The target is a PKD domain of human polycystin-1.

Target sequence: NVTLQPERQFVQLGDEAWLVACAWPPFPYRYTWDFGTEEAAPTRARGPEVTFIYRDPGSYLVTVTASNNISAANDSALVEVQEPVLVT

Starting minibinder sequence: PDSEDLARLLREYVMAPPGERRRARRRFRRALRSADVSPMLRGHYRRGFRKIRKHPRLYRELVRAQ

In silico complex, binder last:
Amino acid sequence: NVTLQPERQFVQLGDEAWLVACAWPPFPYRYTWDFGTEEAAPTRARGPEVTFIYRDPGSYLVTVTASNNISAANDSALVEVQEPVLVT
Amino acid sequence: PDSEDLARLLREYVMAPPGERRRARRRFRRALRSADVSPMLRGHYRRGFRKIRKHPRLYRELVRAQ
Repeated sequence: NVTLQPERQFVQLGDEAWLVACAWPPFPYRYTWDFGTEEAAPTRARGPEVTFIYRDPGSYLVTVTASNNISAANDSALVEVQEPVLVT
Repeated sequence: PDSEDLARLLREYVMAPPGERRRARRRFRRALRSADVSPMLRGHYRRGFRKIRKHPRLYRELVRAQ
């Protein structure tokens, strides 16, 4: 199985969201990431931990899939991207 | 070392022949100490090693099934 952590995080717009996939048993897997946007995942999003910067505020569902020759498992987490409070 | 190295070395430890197991363990532990990974991921591999060491036959069979 695989567990994506943290299950939910809040970040300011422009800040990195940081996610870690803990796969069990802890052997080699291929990791693929879906950051809940229309953009393709960055090429460096190939391992069990990734960072990503969203361009717009919102609630994003991030899904990771860990796979090997015979099986695959996935898990999801929420990233809440917030605008700073503005004084106009 | 990166997370891919840690996973590979841990699998090598599981599958190491009896005469090579101590060296494989040392290689994994050295890599774990020096890896450029988050504390959470380092902890995950450390806990994984502890569990595997307690049940080496079980995990050897799991690797063989893959």

Nothing here is measured; all structures and effects on binding are computed predictions.

The first trial applies S3N+D5E+I52V to the binder, and the predicted binding outlook is roughly neutral. N3 rests on target P48 as serine does, and position 5 has no steady contact either way. In helix 3, the shorter V52 leaves target P26 and F27 for W24, while binder R11 gains a hydrogen bond to the target P26 backbone. Gains and losses seem to cancel, and the starting design remains the baseline.

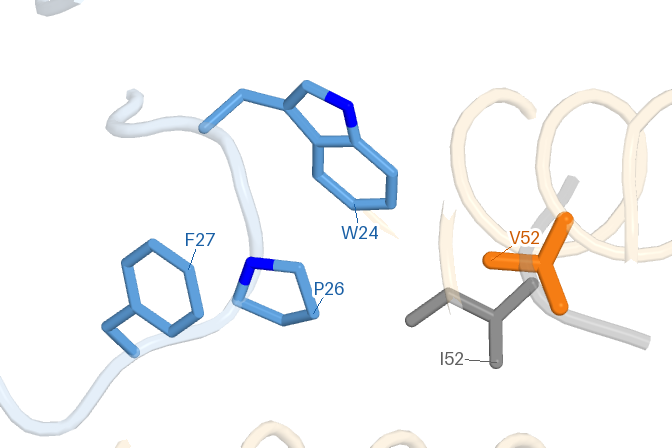
I52V beside target W24, P26 and F27, with the old side chain in gray, the new in orange and target residues in blue. The close-ups each come from a single predicted structure, whose polar contacts are dashed; the text counts only contacts that most of the models share.

The modelled interaction of the R11Y+H44I+Y45F variant loses much of the baseline's strength. In the baseline, binder R11 and Y45 lie against target P28 and P26 respectively, while binder H44 touches target C22 and hydrogen-bonds to the A23 backbone. An isoleucine side chain cannot form that bond, but the variant has no reliable pose, so the cause is uncertain. It is discarded.

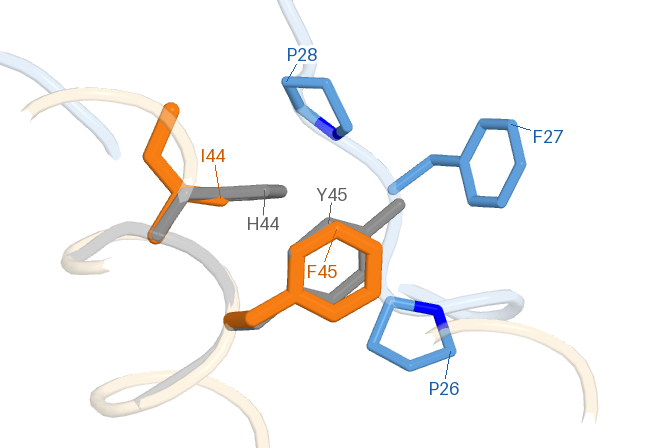
H44I+Y45F near target P26, F27 and P28, with the old binder overlaid on the new pose.

Consider H44A+V63F, which is expected to worsen binding greatly. Alanine removes the ring that bonds to target A23, and phenylalanine adds bulk in helix 4 where V63 already meets target F27. Either could disturb the fit, but the binder cannot be placed with confidence, and neither is kept.

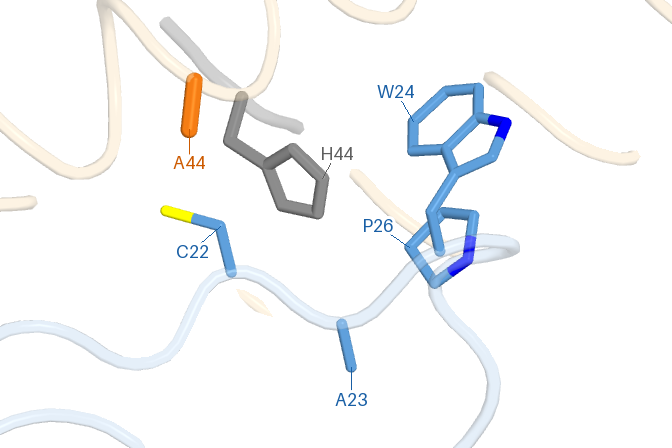
H44A beside target C22, A23, W24 and P26.

R8I+S38M+G48F, compared with the baseline, is predicted to reduce affinity sharply. Binder S38, in a loop, hydrogen-bonds to target E49, and methionine lacks its hydroxyl. Binder R8 only grazes target P28, as binder G48 does target W24 and P26, although a ring replacing glycine could crowd that surface. No dependable pose emerges to test these ideas, and the baseline stands.

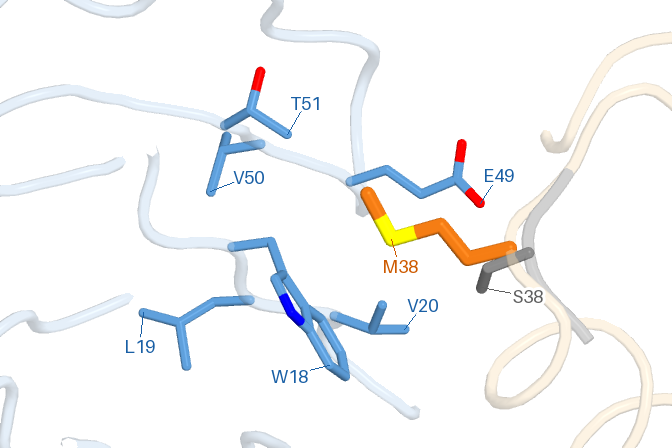
S38M among target W18, V20, E49 and their neighbours.

Carrying V37N+I52L+L62I, the binder is expected to attach about as firmly as the baseline. N37 turns a marginal contact with target E49 into a hydrogen bond, I62 settles against target P25, and L52 keeps isoleucine's contacts with target P26 and F27. Binder M40, however, loses target V20. The added contacts bring no net benefit, and the mutations are not retained.

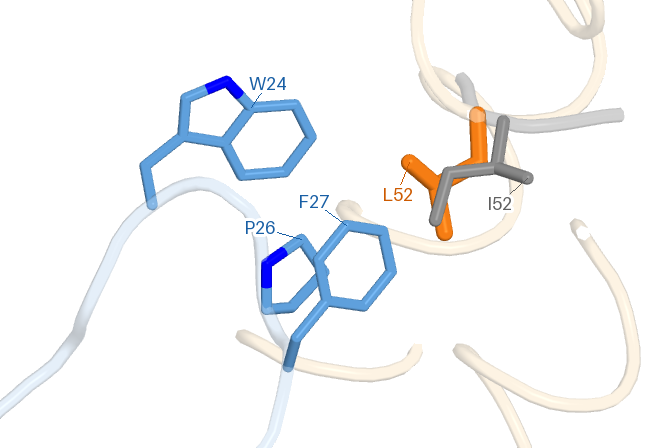
I52L beside target W24, P26 and F27.

For S3W+K51W+Q66S, the predicted binding outlook is strongly negative. The original residues touch target P48, W24 and I70 respectively. Tryptophan may be too bulky at either site, and serine may be too short to reach target I70, but without a trustworthy pose these remain conjectures. The baseline is unchanged.

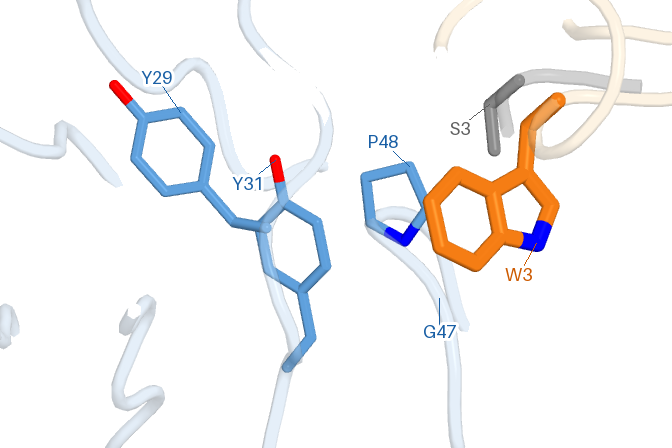
S3W near target Y29, Y31, G47 and P48.

The interaction made by the A7F+S38Y+Y59V variant is computed to be far weaker than the baseline's. Large rings replace the small binder residues facing target F27 and P28 (position 7) and target E49 (position 38), while valine replaces a tyrosine that spans target W24, P25 and F27. Crowding and lost packing are both plausible, though the pose is unresolved. The variant is dropped.

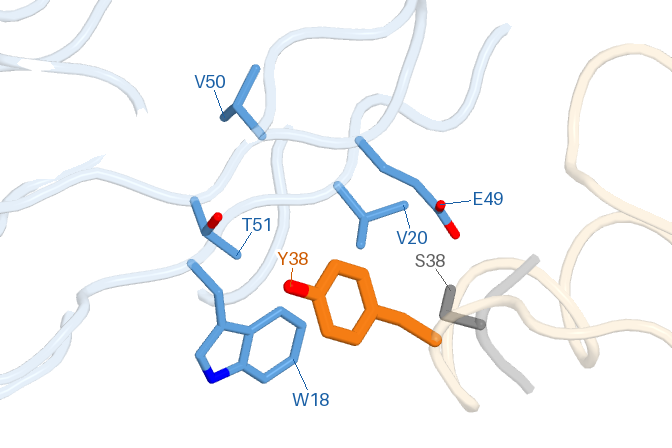
S38Y near target W18, V20, E49, V50 and T51.

Consider next S38N+L41Y, which is predicted to improve binding slightly. N38 gives up serine's side-chain bond to target E49, keeps the backbone bond and adds packing against target W18 and V20. Y41 retains target V20 and P48 but leaves E49, and binder Y45 gains a hydrogen bond to the target P26 backbone. The new contacts may narrowly outweigh those lost, and the pair enters the baseline.

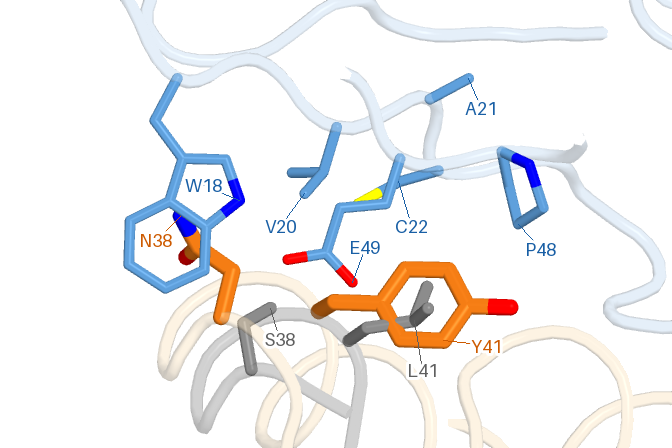
S38N+L41Y with target W18, V20, P48, E49 and nearby residues.

S3A+N38S+K51E, compared with this new baseline, is predicted to reduce affinity greatly. A3 still touches target P48, E51 still touches target W24, and S38 recovers its side-chain bond to target E49. Binder D36 even gains salt bridges to target R44 and R46, so the contacts do not explain the loss. One possibility is that a tryptophan ring prefers a neighbouring lysine to a negative glutamate. The variant is rejected.

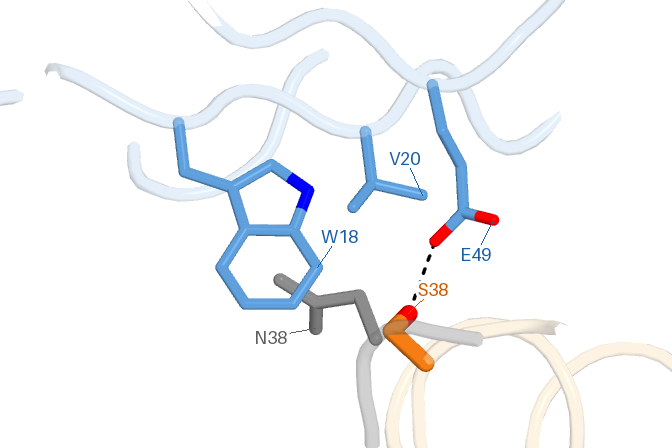
N38S beside target W18, V20 and E49.

Carrying A7E+N38S+H44E, the binder is expected to attach much less firmly. Position 38 merely regains its starting residue, but glutamates replace the alanine against target F27 and P28 and the histidine against target C22 and A23. Burying charge on these largely nonpolar patches is probably costly, although no pose is reliable enough to show it. The baseline holds.

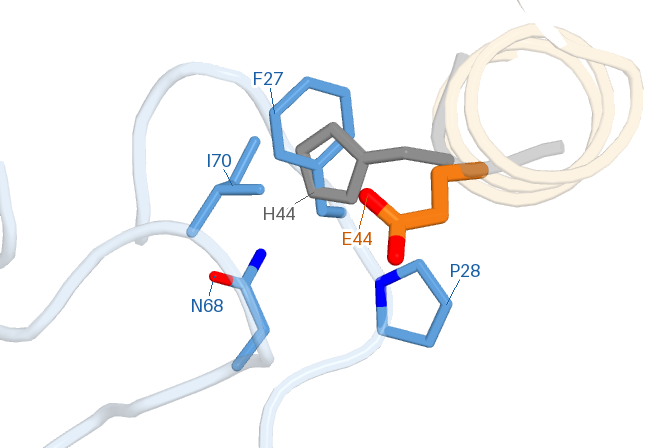
H44E near target F27, P28, N68 and I70, with the old binder overlaid on the new pose.

For R11Q+N38S+Y41L, the predicted binding outlook is slightly positive. In helix 1, Q11 lies against both target F27 and P28, where arginine reaches only P28. The reversions at 38 and 41 restore the serine hydrogen bond and leucine packing with target E49. This variant becomes the baseline, and because it differs from the start only by R11Q, that mutation accounts for its advantage over the start, perhaps through closer fit to target F27.

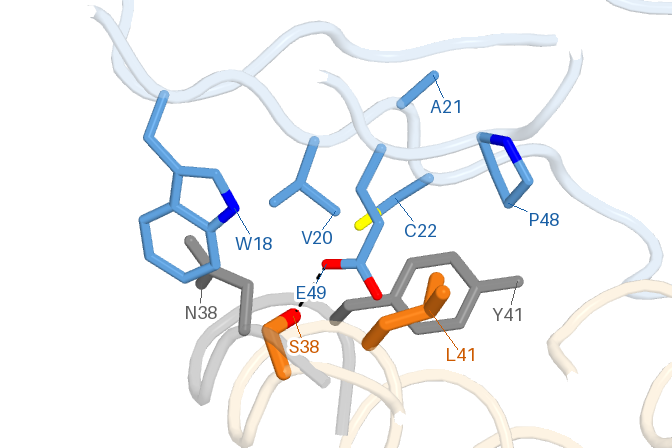
N38S+Y41L with target W18, V20, P48, E49 and nearby residues.

The modelled interaction of the D36R+M40I+Y45F variant gains strength over the baseline. Loop position 36 has no steady target contact before or after. I40 keeps target V20 while releasing Q5, and F45 covers target P26 as tyrosine does. Compact, wholly nonpolar side chains may suit these patches, but the contacts do not clearly explain the gain, and no mutation is isolated. All three are carried forward.

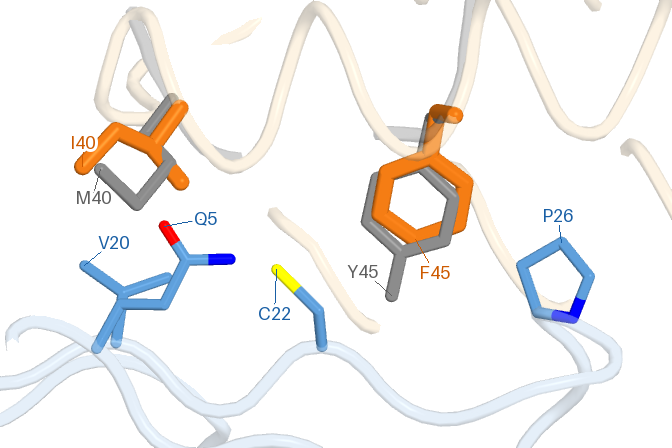
M40I+Y45F beside target Q5, V20, C22 and P26.

Consider Q11K+I40M+L41V, which is expected to worsen binding severely. K11 loses target F27, and the shorter V41 loses target V20 and P48, keeping only E49. M40 reaches target Q5 and C22 as well as V20, and binder E4 gains a salt bridge to target R46, but these additions apparently cannot replace the lost packing. The mutations are set aside.

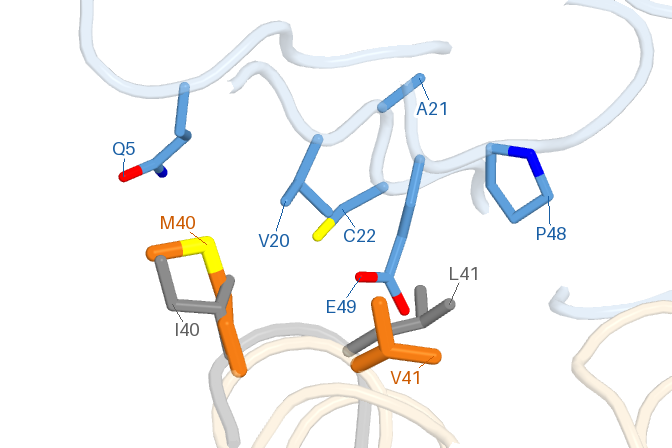
I40M+L41V among target Q5, V20, C22, P48 and E49.

Q11A+V14N+V37N, compared with the baseline, is predicted to lower affinity by a wide margin. A11 keeps target F27 but loses P28, and N14 sets a polar amide against target F27 in place of valine. N37 hydrogen-bonds to target E49 while binder S38 loses its side-chain bond there. A poorer nonpolar fit around target F27 and P28 may be responsible, and the baseline is kept.

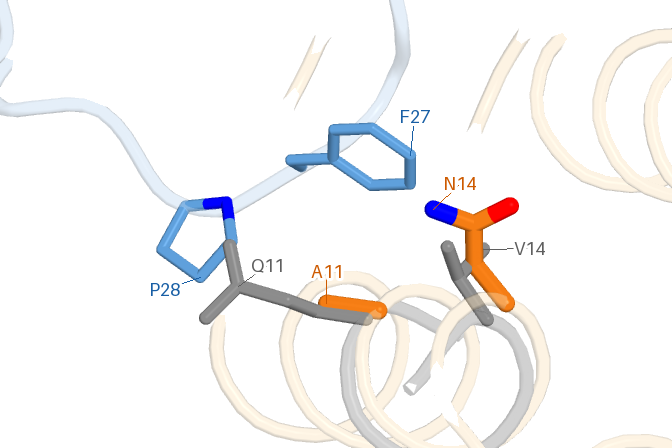
Q11A+V14N beside target F27 and P28.

Carrying L41V+Y59F+Q66R, the binder is predicted to attach far less firmly. F59 preserves tyrosine's packing, and R66 trades a hydrogen bond with target N68 for contacts with target F27 and P28. V41 again loses target P48, while binder S38 loses its bonds to target E49 and binder I40 leaves target V20. This loosening along the target's strands probably outweighs new salt bridges from binder D2 and E4 to target R46. The variant is not adopted.

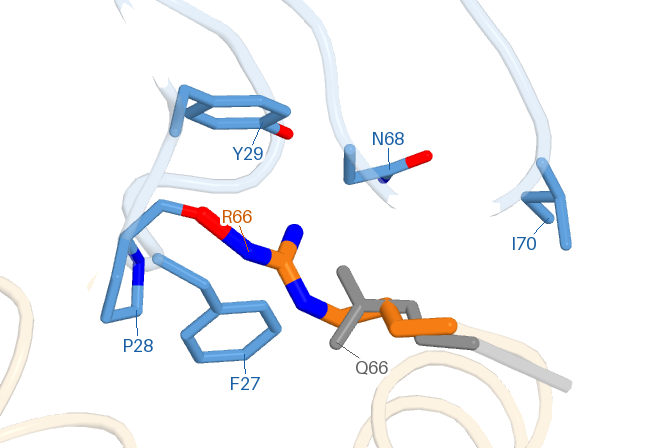
Q66R near target F27, P28, Y29, N68 and I70.

For S38R+H44L+G48Y, the computed binding outlook is strongly negative. The mutations replace the side chains that hydrogen-bond to target E49 and A23, and put a large ring where glycine skims target W24 and P26. The model finds no convincing pose, so their effects cannot be separated, and the baseline remains.

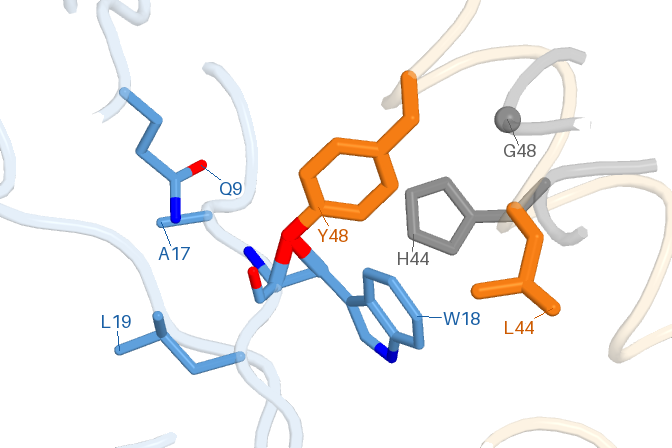
H44L+G48Y near target Q9, A17, W18 and L19, with the old binder overlaid on the new pose.

The best design overall carries R11Q+D36R+M40I+Y45F and is predicted to bind far better than the start.

Final sequence: PDSEDLARLLQEYVMAPPGERRRARRRFRRALRSARVSPILRGHFRRGFRKIRKHPRLYRELVRAQ

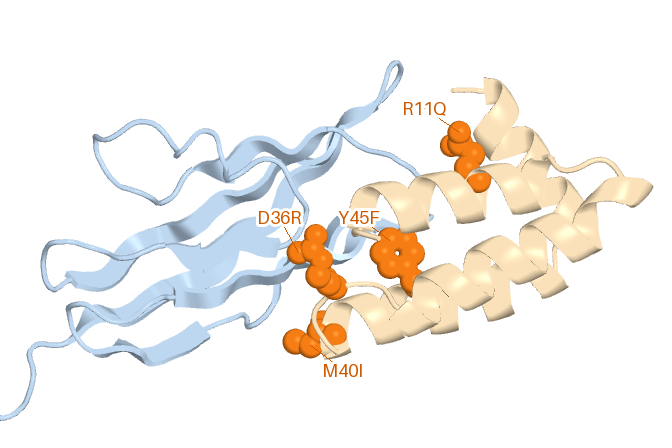
The final complex, with the target in pale blue, the binder in pale orange and the side chains of R11Q+D36R+M40I+Y45F as orange spheres.

The predictions favor a binder that covers the target's aromatic, proline-rich stretch from W24 to P28 with mostly nonpolar side chains: a small A7, aliphatic L10, V14, I52 and V63, and rings at 45 and 59. Binder position 11 does best as glutamine, while 52 appears to tolerate valine or leucine. Along the target's strands, the favored binder has I40 against target V20, a residue at 41 large enough to span target V20 and P48, a small polar residue at 38 bonding to target E49, and H44 bonding to the target A23 backbone.

The predictions disfavor binder variants that replace H44 or K51, shorten 41 to valine, put bulk at 7, 38 or 48, or make 7 or 14 polar, although each warning rests on mutations made in combination. New salt bridges to target R44 or R46 rescue none of the variants that form them, which suggests that preserving close packing and the central hydrogen bonds matters more than adding charge pairs.